Client: The target is a BrnT family toxin from Acidobacteriota.

Target sequence: MNERQFLFEWDEAKASANLRKHDVSFELARTIFYDPGLLTVADLEHSQTEERWFSIGYAANGTMLSVVYLWSAAGPLTTKVRLISARKATPAEIRQYQENV

Starting binder sequence: QLTIPERIAKRIIKRAEEFIPPGLAGDRVLLRYPESDFRGEEDLDEVIRLLRRRYRVRRDPRSKVDPGPIWLAVRVR

Folding the sequences together gives this model.
């Protein structure tokens, strides 16, 4: 029974820079998309048609991360996710995630 | 005929109902509406009251001078 599939991609140079800057690999970052509590924040001040998305969730190692990404449909049950940046969630972002929304 | 706060709240609700989230594992979405979608504090209080009939609503804590953007918690399923 398949509900969703993800195709993850990223620029390897940006992944390396992100690891140096934030100490977070994109391999770890992509695991937040399997967190059933994933929180997605959409900023409606500007168009969202080609805009970046921002999600907060637990990674596989138990660390809460904040991930910026692009997405597109790649099929009826397949979402393509391009990772842009990832870092540990700030205290404010952790609070947002923990609030019952 | 709708009042100004009712028209604003109806527009905000319509946008929230038309929002199509990414096909992601989670179903929790916060929508952040800009300050420009609201008009003055009297109108803002009534708009918030109307929205809270359907959504959990809070103000952006980073705006200490103006009412700031409004966050709506939306569950998508």
């Amino acid at each position: 029974m398949n509900e969703r599939q993800f195709l993850f991609e990223w620029d390897e140079a940006k992944a390396s820079a992100n690891l140096r800057k934030h100490d977070v690999s994109f391999e770890l970052a992509r695991t937040i998309f399997y967190d059933p509590g994933l929180l997605t924040v959409a900023d409606l001040e500007h168009s969202q048609t080609e805009e970046r998305w921002f999600s907060i969730g637990y990674a596989a190692n138990g660390t809460m991360l904040s991930v910026v990404y692009l997405w597109s449909a790649a099929g009826p049950l397949t979402t393509k996710v391009r990772l842009i940046s990832a870092r540990k969630a700030t205290p404010a972002e952790i609070r947002q995630y923990q609030e019952n929304v | 005929q709708l009042t100004i706060p009712e028209r604003i709240a109806k527009r905000i609700i319509k946008r929230a109902e038309e929002f199509i989230p990414p096909g992601l594992a989670g179903d929790r979405v916060l929508l952040r509406y800009p300050e420009s979608d609201f008009r003055g504090e009297e109108d803002l209080d009534e708009v918030i009251r109307l929205l809270r009939r359907r959504y959990r609503v809070r103000r952006d804590p980073r705006s200490k001078v103006d009412p700031g953007p409004i966050w709506l918690a939306v569950r998508v399923r």

Consultant: All structures and binding effects here are predictions from evaluating computer-modelled interfaces, not measurements.

Client: With the starting binder as the template, what does the replacement P69H do?

Consultant: Predicted affinity increases. P69, in the binder's third strand, has no stable partner, whereas histidine rests against target E45 and hydrogen-bonds to it. Offering this acid a donor, which proline lacks, plausibly helps, although the binder also repositions and its first helix changes partners. This variant becomes the template.

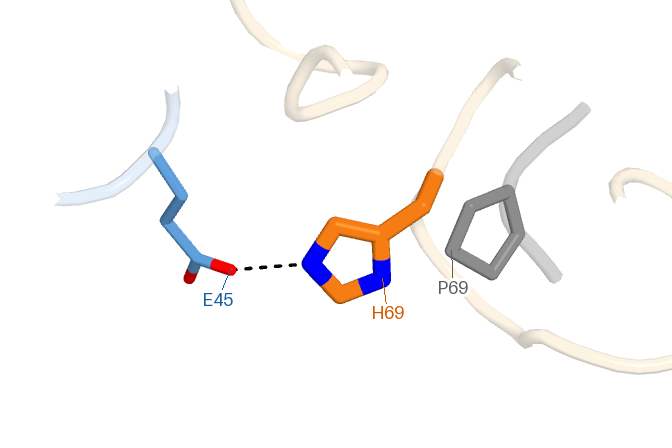
P69H beside target E45, with the old side chain gray, the new one orange and the target blue. The close-ups each come from a single predicted structure, whose polar contacts are dashed; a bond that most other predictions lack is treated as absent in the text.

Client: What about R62A, in the binder's third helix?

Consultant: Predicted affinity is essentially unchanged. Arginine lies against target Q96 and forms a salt bridge with target E99, while alanine only grazes Q96. The binder shifts, but that bridge appears dispensable. The template stays as it is.

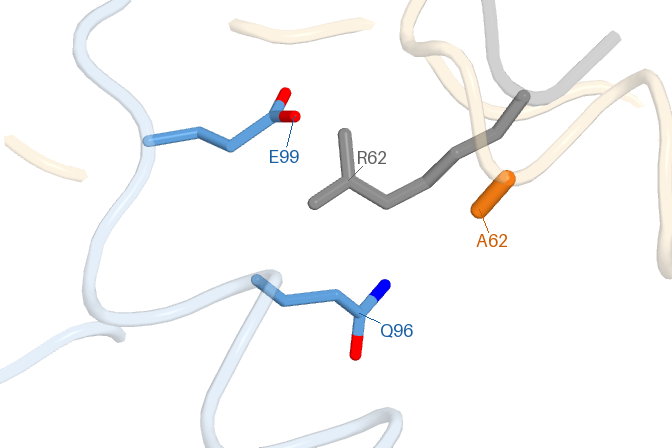
R62A with target Q96 and E99.

Client: How do R15E, L30F and R32K fare together?

Consultant: This variant is expected to be a much weaker binder and is set aside. In the template, first-helix R15 pairs with target E51. In the first strand, L30 contacts target L39 and V41, R32 forms salt bridges with target D43 and E45, and both hydrogen-bond to the target backbone. The variant cannot be placed reliably, so repulsion from E51 or crowding by phenylalanine are only possibilities.

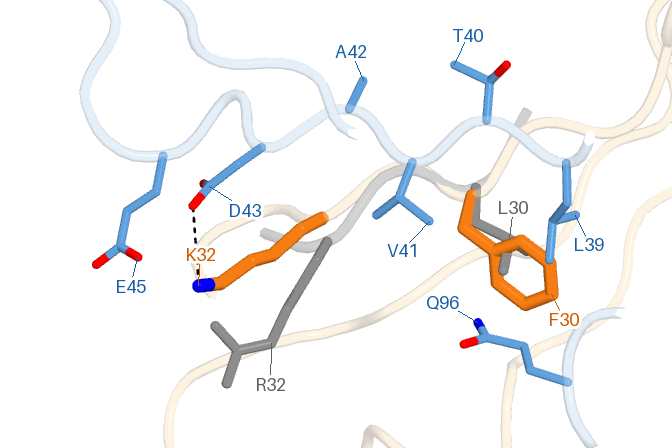
L30F and R32K with target L39 through D43, E45 and Q96.

Client: And A25L combined with R62A?

Consultant: Predicted affinity rises. Binder loop residue A25 only skims the target, whereas leucine reaches its aromatic F6, F33 and W71 as the binder resettles. A62 again gives up the bridge to target E99. Since R62A alone is neutral, A25L probably supplies the gain, perhaps by covering more nonpolar surface. Both replacements enter the template.

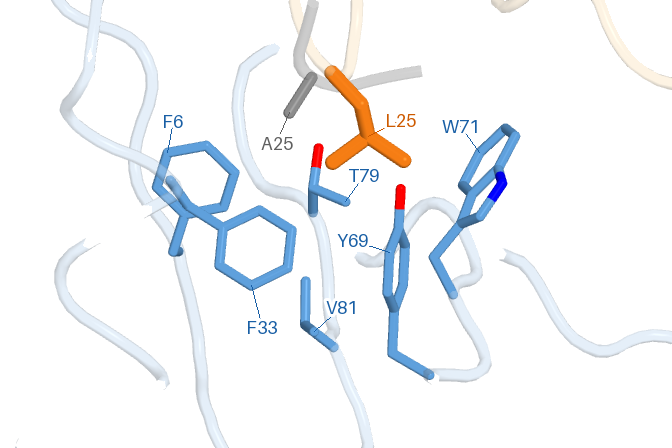
A25L near target F6, F33 and W71, with the old binder laid onto the new pose.

Client: What happens with R28Q and R75E?

Consultant: Predicted affinity decreases sharply, so neither is kept. First-strand R28 hydrogen-bonds to the target backbone at G37, T40 and Y97, while glutamine bonds only to target N100. Third-strand R75 bonds to the backbone of target V101, while glutamate finds no lasting partner. The binder moves, and either loss, or the charge reversal, could be responsible.

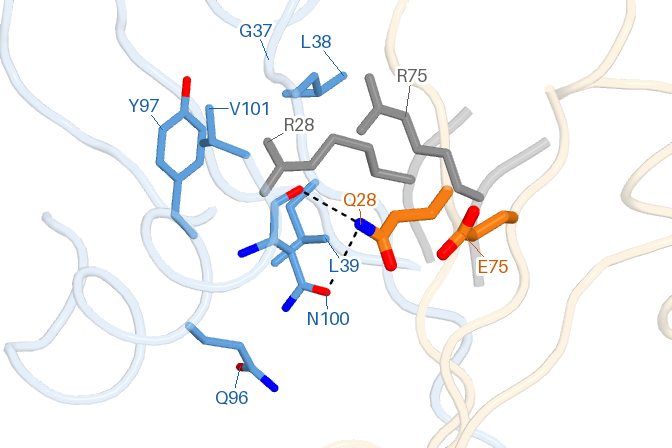
R28Q and R75E with target residues including G37, Y97, N100 and V101.

Client: What about R58M with R75Q?

Consultant: A weaker binder is expected. R58, in the second strand, and R75 hydrogen-bond to the target backbone at E99 and V101, respectively, and neither replacement holds a contact. The arginines may help secure the target's tail in this arrangement, though the binder also shifts and loses contacts elsewhere. The template keeps both.

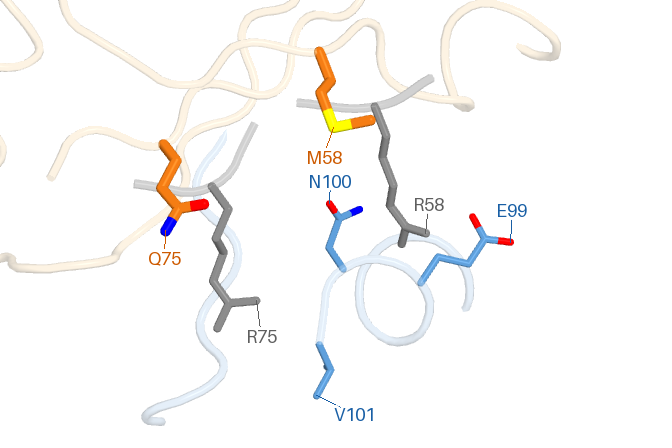
R58M and R75Q with target E99, N100 and V101.

Client: How does I20V with L30F compare?

Consultant: Predicted affinity decreases, and the template stands. Position 20, in the first helix, makes only glancing contact either way. F30 retains the backbone bonds and the contacts with target L39 and V41, but loses target Q96 as the binder moves. The rigid ring may fit less well than leucine, although its effect is not isolated.

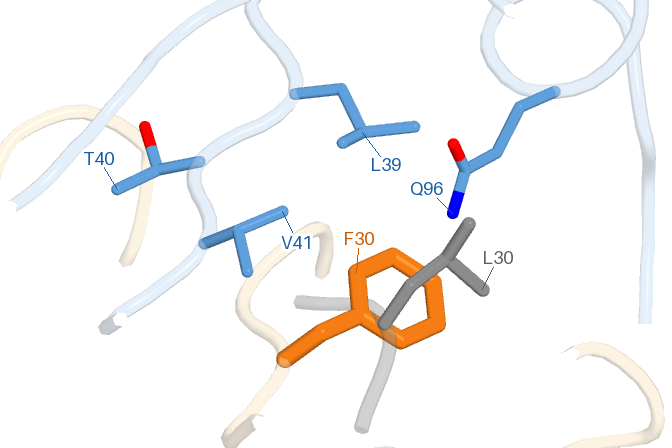
L30F with target L39, T40, V41 and Q96.

Client: And R15F with R32H?

Consultant: Predicted affinity falls steeply, so both are dropped. In this template R15 touches target L44 and hydrogen-bonds to its backbone, while R32 pairs with target D43 and E45. A shorter, mostly neutral histidine would probably serve those acids poorly, but the variant has no dependable modelled placement to confirm that.

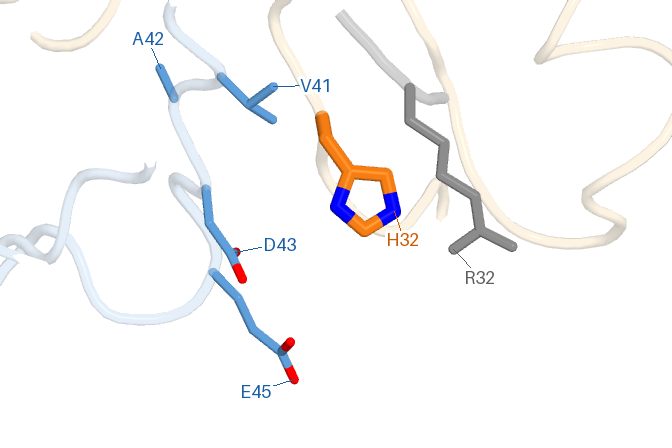
R32H with target V41, A42, D43 and E45.

Client: What do R15A, P22M and L25P do together?

Consultant: The variant is expected to be a stronger binder. P22, in the first helix, has no steady partner, but methionine lies against target W53, Y69 and W71, and its backbone bonds to target T79. A15 loses its hydrogen bond but touches target L44 and W53, while P25 leaves the aromatics for target P36 and L38. Flexible, nonpolar methionine plausibly suits those rings, yet the binder shifts, R28 loses its bonds to target G37 and T40, and no replacement can take sole credit. All three join the template.

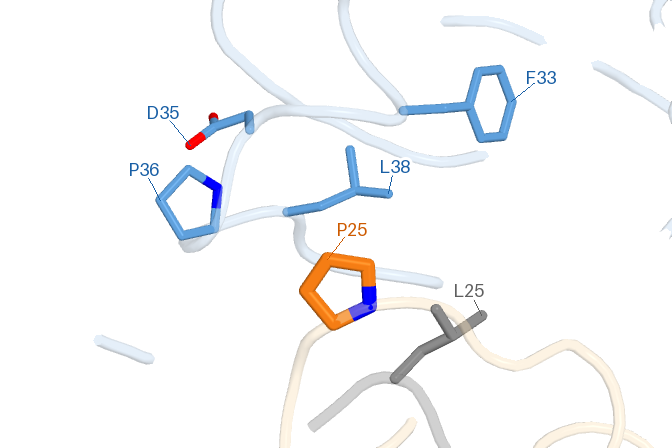
L25P near target F33, D35, P36 and L38, with the old binder laid onto the new pose.

Client: What about A15K, V29I and V65D?

Consultant: Predicted affinity holds about level. K15 adds contact with target A42 and a bond to the backbone of target E50. First-strand I29 trades target T40 for W53, and third-helix D65 gains a salt bridge to target R95 where valine had no partner. Binder K14 loses its bridge to target E51, but the contacts do not clearly explain why the additions bring nothing. The template is unchanged.

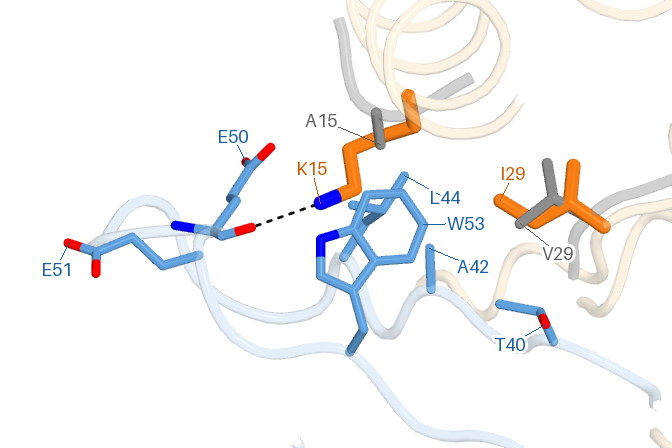
A15K and V29I with target residues including T40, L44, E50 and W53.

Client: How do F19G and L30V fare?

Consultant: A far weaker binder is predicted. F19, in the first helix, covers target T40 and W53, whereas glycine offers only a backbone bond to target T79. V30 preserves the strand pairing but no longer reaches target V41. Both remove nonpolar bulk, which probably leaves the rearranged interface less well filled. Neither is carried forward.

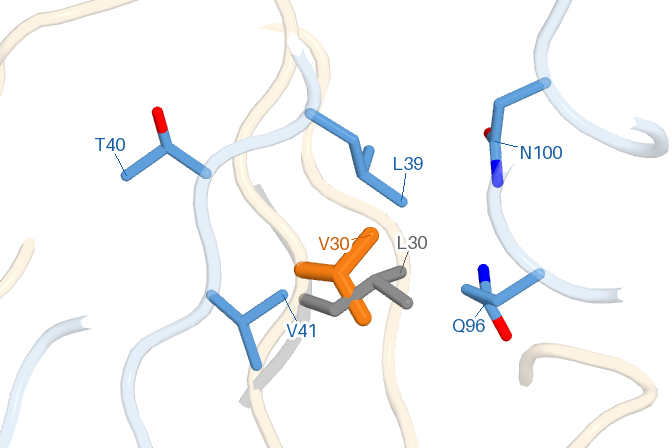
L30V with target L39, T40, V41, Q96 and N100.

Client: And M22F, L24I and P25F?

Consultant: There is a large decrease in predicted affinity, so the template stays. F22 keeps none of methionine's contacts. In the binder's loop, L24 nestles against target F6, F33 and L38, whereas isoleucine meets target R4 instead. F25 leaves target P36 and L38 to take over F6 and F33, apparently without compensating. Shape seems to matter here beyond hydrophobicity alone.

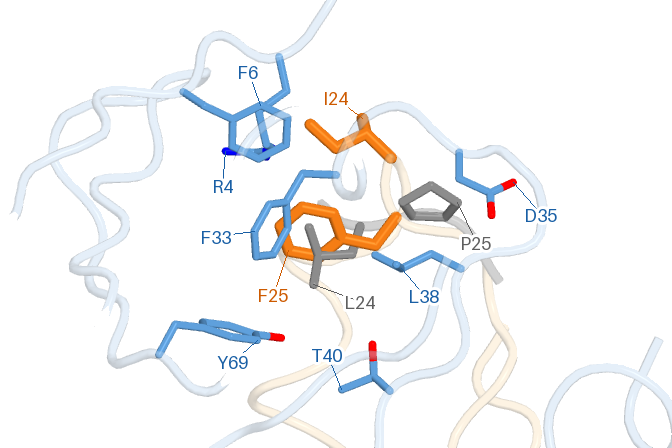
P25F and L24I with target residues including R4, F6, F33 and L38.

Client: What does R28Q do alongside L31M?

Consultant: Predicted affinity increases, and this becomes the template. R28 by now merely leans on target N100, whereas glutamine's amide hydrogen-bonds to it. First-strand residue 31 only brushes target A42 and L44 either way, and binder L30 regains target Q96. Arginine has fewer bonds to lose than when R28Q accompanied R75E, which may explain the contrast, but the companion replacement differs too.

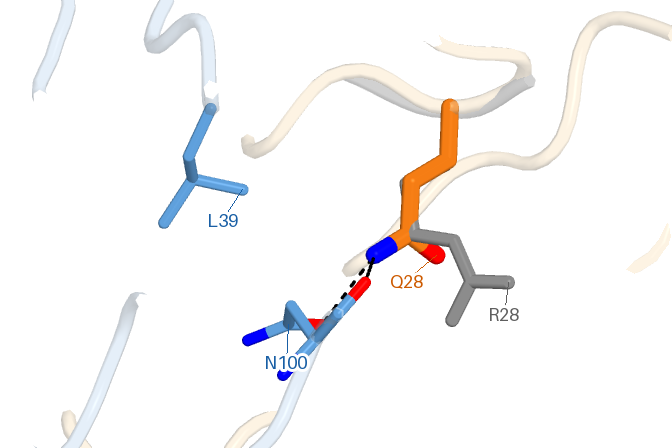
R28Q with target L39 and N100.

Client: What about L24H with D60S?

Consultant: This is expected to be a weaker binder and is not adopted. H24 keeps leucine's partners, adds target T40 and hydrogen-bonds to target Y69. Loop residue 60 switches its bond from target N100 to Q96, and binder R58 also loses its bond to N100. The cost may come from a polar ring in a greasy patch, from releasing N100, or both.

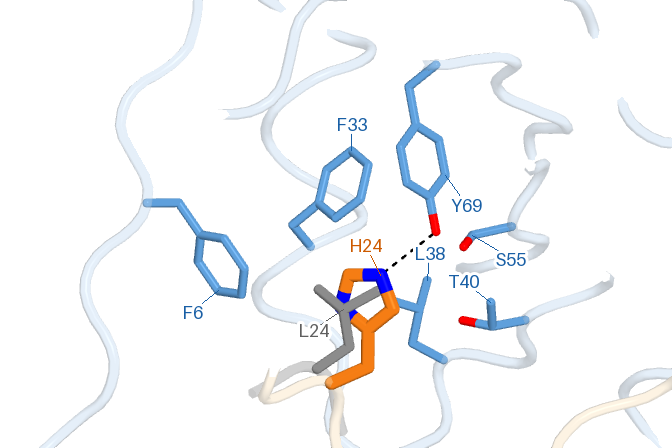
L24H with target residues including F6, F33, L38, T40 and Y69.

Client: How about L30K and Y33F?

Consultant: Expected binding strength is about the same. K30 loses target Q96 but keeps the backbone bonds and target L39 and V41, so its flexible carbon chain may stand in for leucine. First-strand Y33 rests on target L44, which phenylalanine hardly reaches. The template retains L30 and Y33.

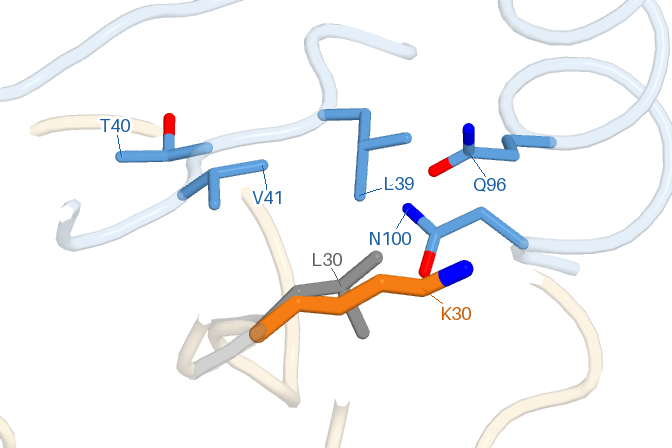
L30K with target L39, T40, V41, Q96 and N100.

Client: And L24V with P34Y?

Consultant: Predicted affinity drops greatly, and neither is kept. In the template, L24 sits against target F6, F33 and L38, and first-strand P34 against target E45. Valine may be too short or tyrosine too bulky, but the variant's placement is too uncertain to tell.

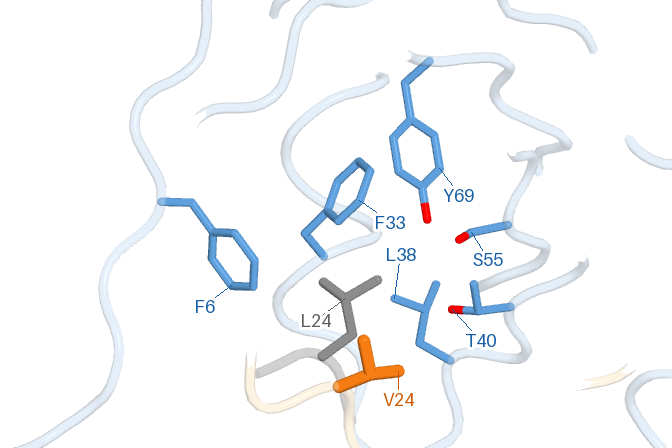
L24V with target residues including F6, F33 and L38.

Client: Which design is best overall?

Consultant: The template carrying R15A, P22M, A25P, R28Q, L31M, R62A and P69H relative to the start. Its predicted affinity is far higher than the starting binder's, and its interface is confidently modelled.

Final sequence: QLTIPERIAKRIIKAAEEFIPMGLPGDQVLMRYPESDFRGEEDLDEVIRLLRRRYRVRRDPASKVDPGHIWLAVRVR

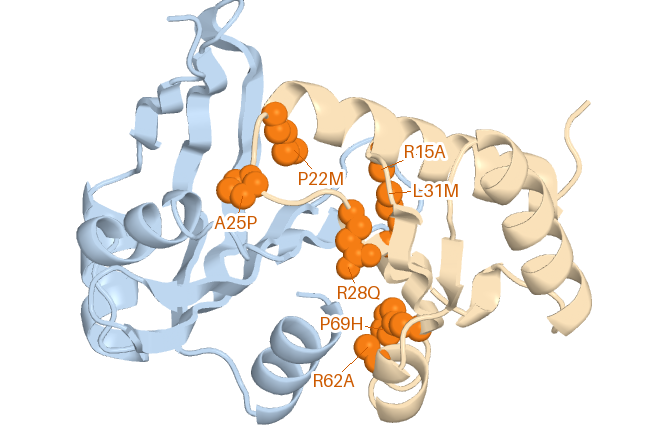
The final complex, with the target pale blue, the binder pale orange and side chains that differ from the start as orange spheres.

Client: So what does this target want from a binder?

Consultant: The predictions favor a binder strand paired with the target backbone at T40, A42 and L44. Along it, they favor leucine at 30, or possibly lysine, to reach target L39 and V41, and arginine at 32 for target D43 and E45. Histidine at binder position 69 also engages E45, the only gain seen from a lone replacement.

They also favor well-fitted nonpolar side chains: binder F19 and M22 against target W53, M22 against target W71, and L24 against target F6, F33 and L38, with P25 alongside. Polar binder residues Q28, R58 and D60 supply hydrogen bonds to target N100.

Variants with lower predicted affinity argue against glycine at 19, phenylalanine at 22, beta-branched or polar residues at 24, valine or phenylalanine at 30, and replacing R32 or R75. Each warning comes from combined replacements, so individual blame remains uncertain.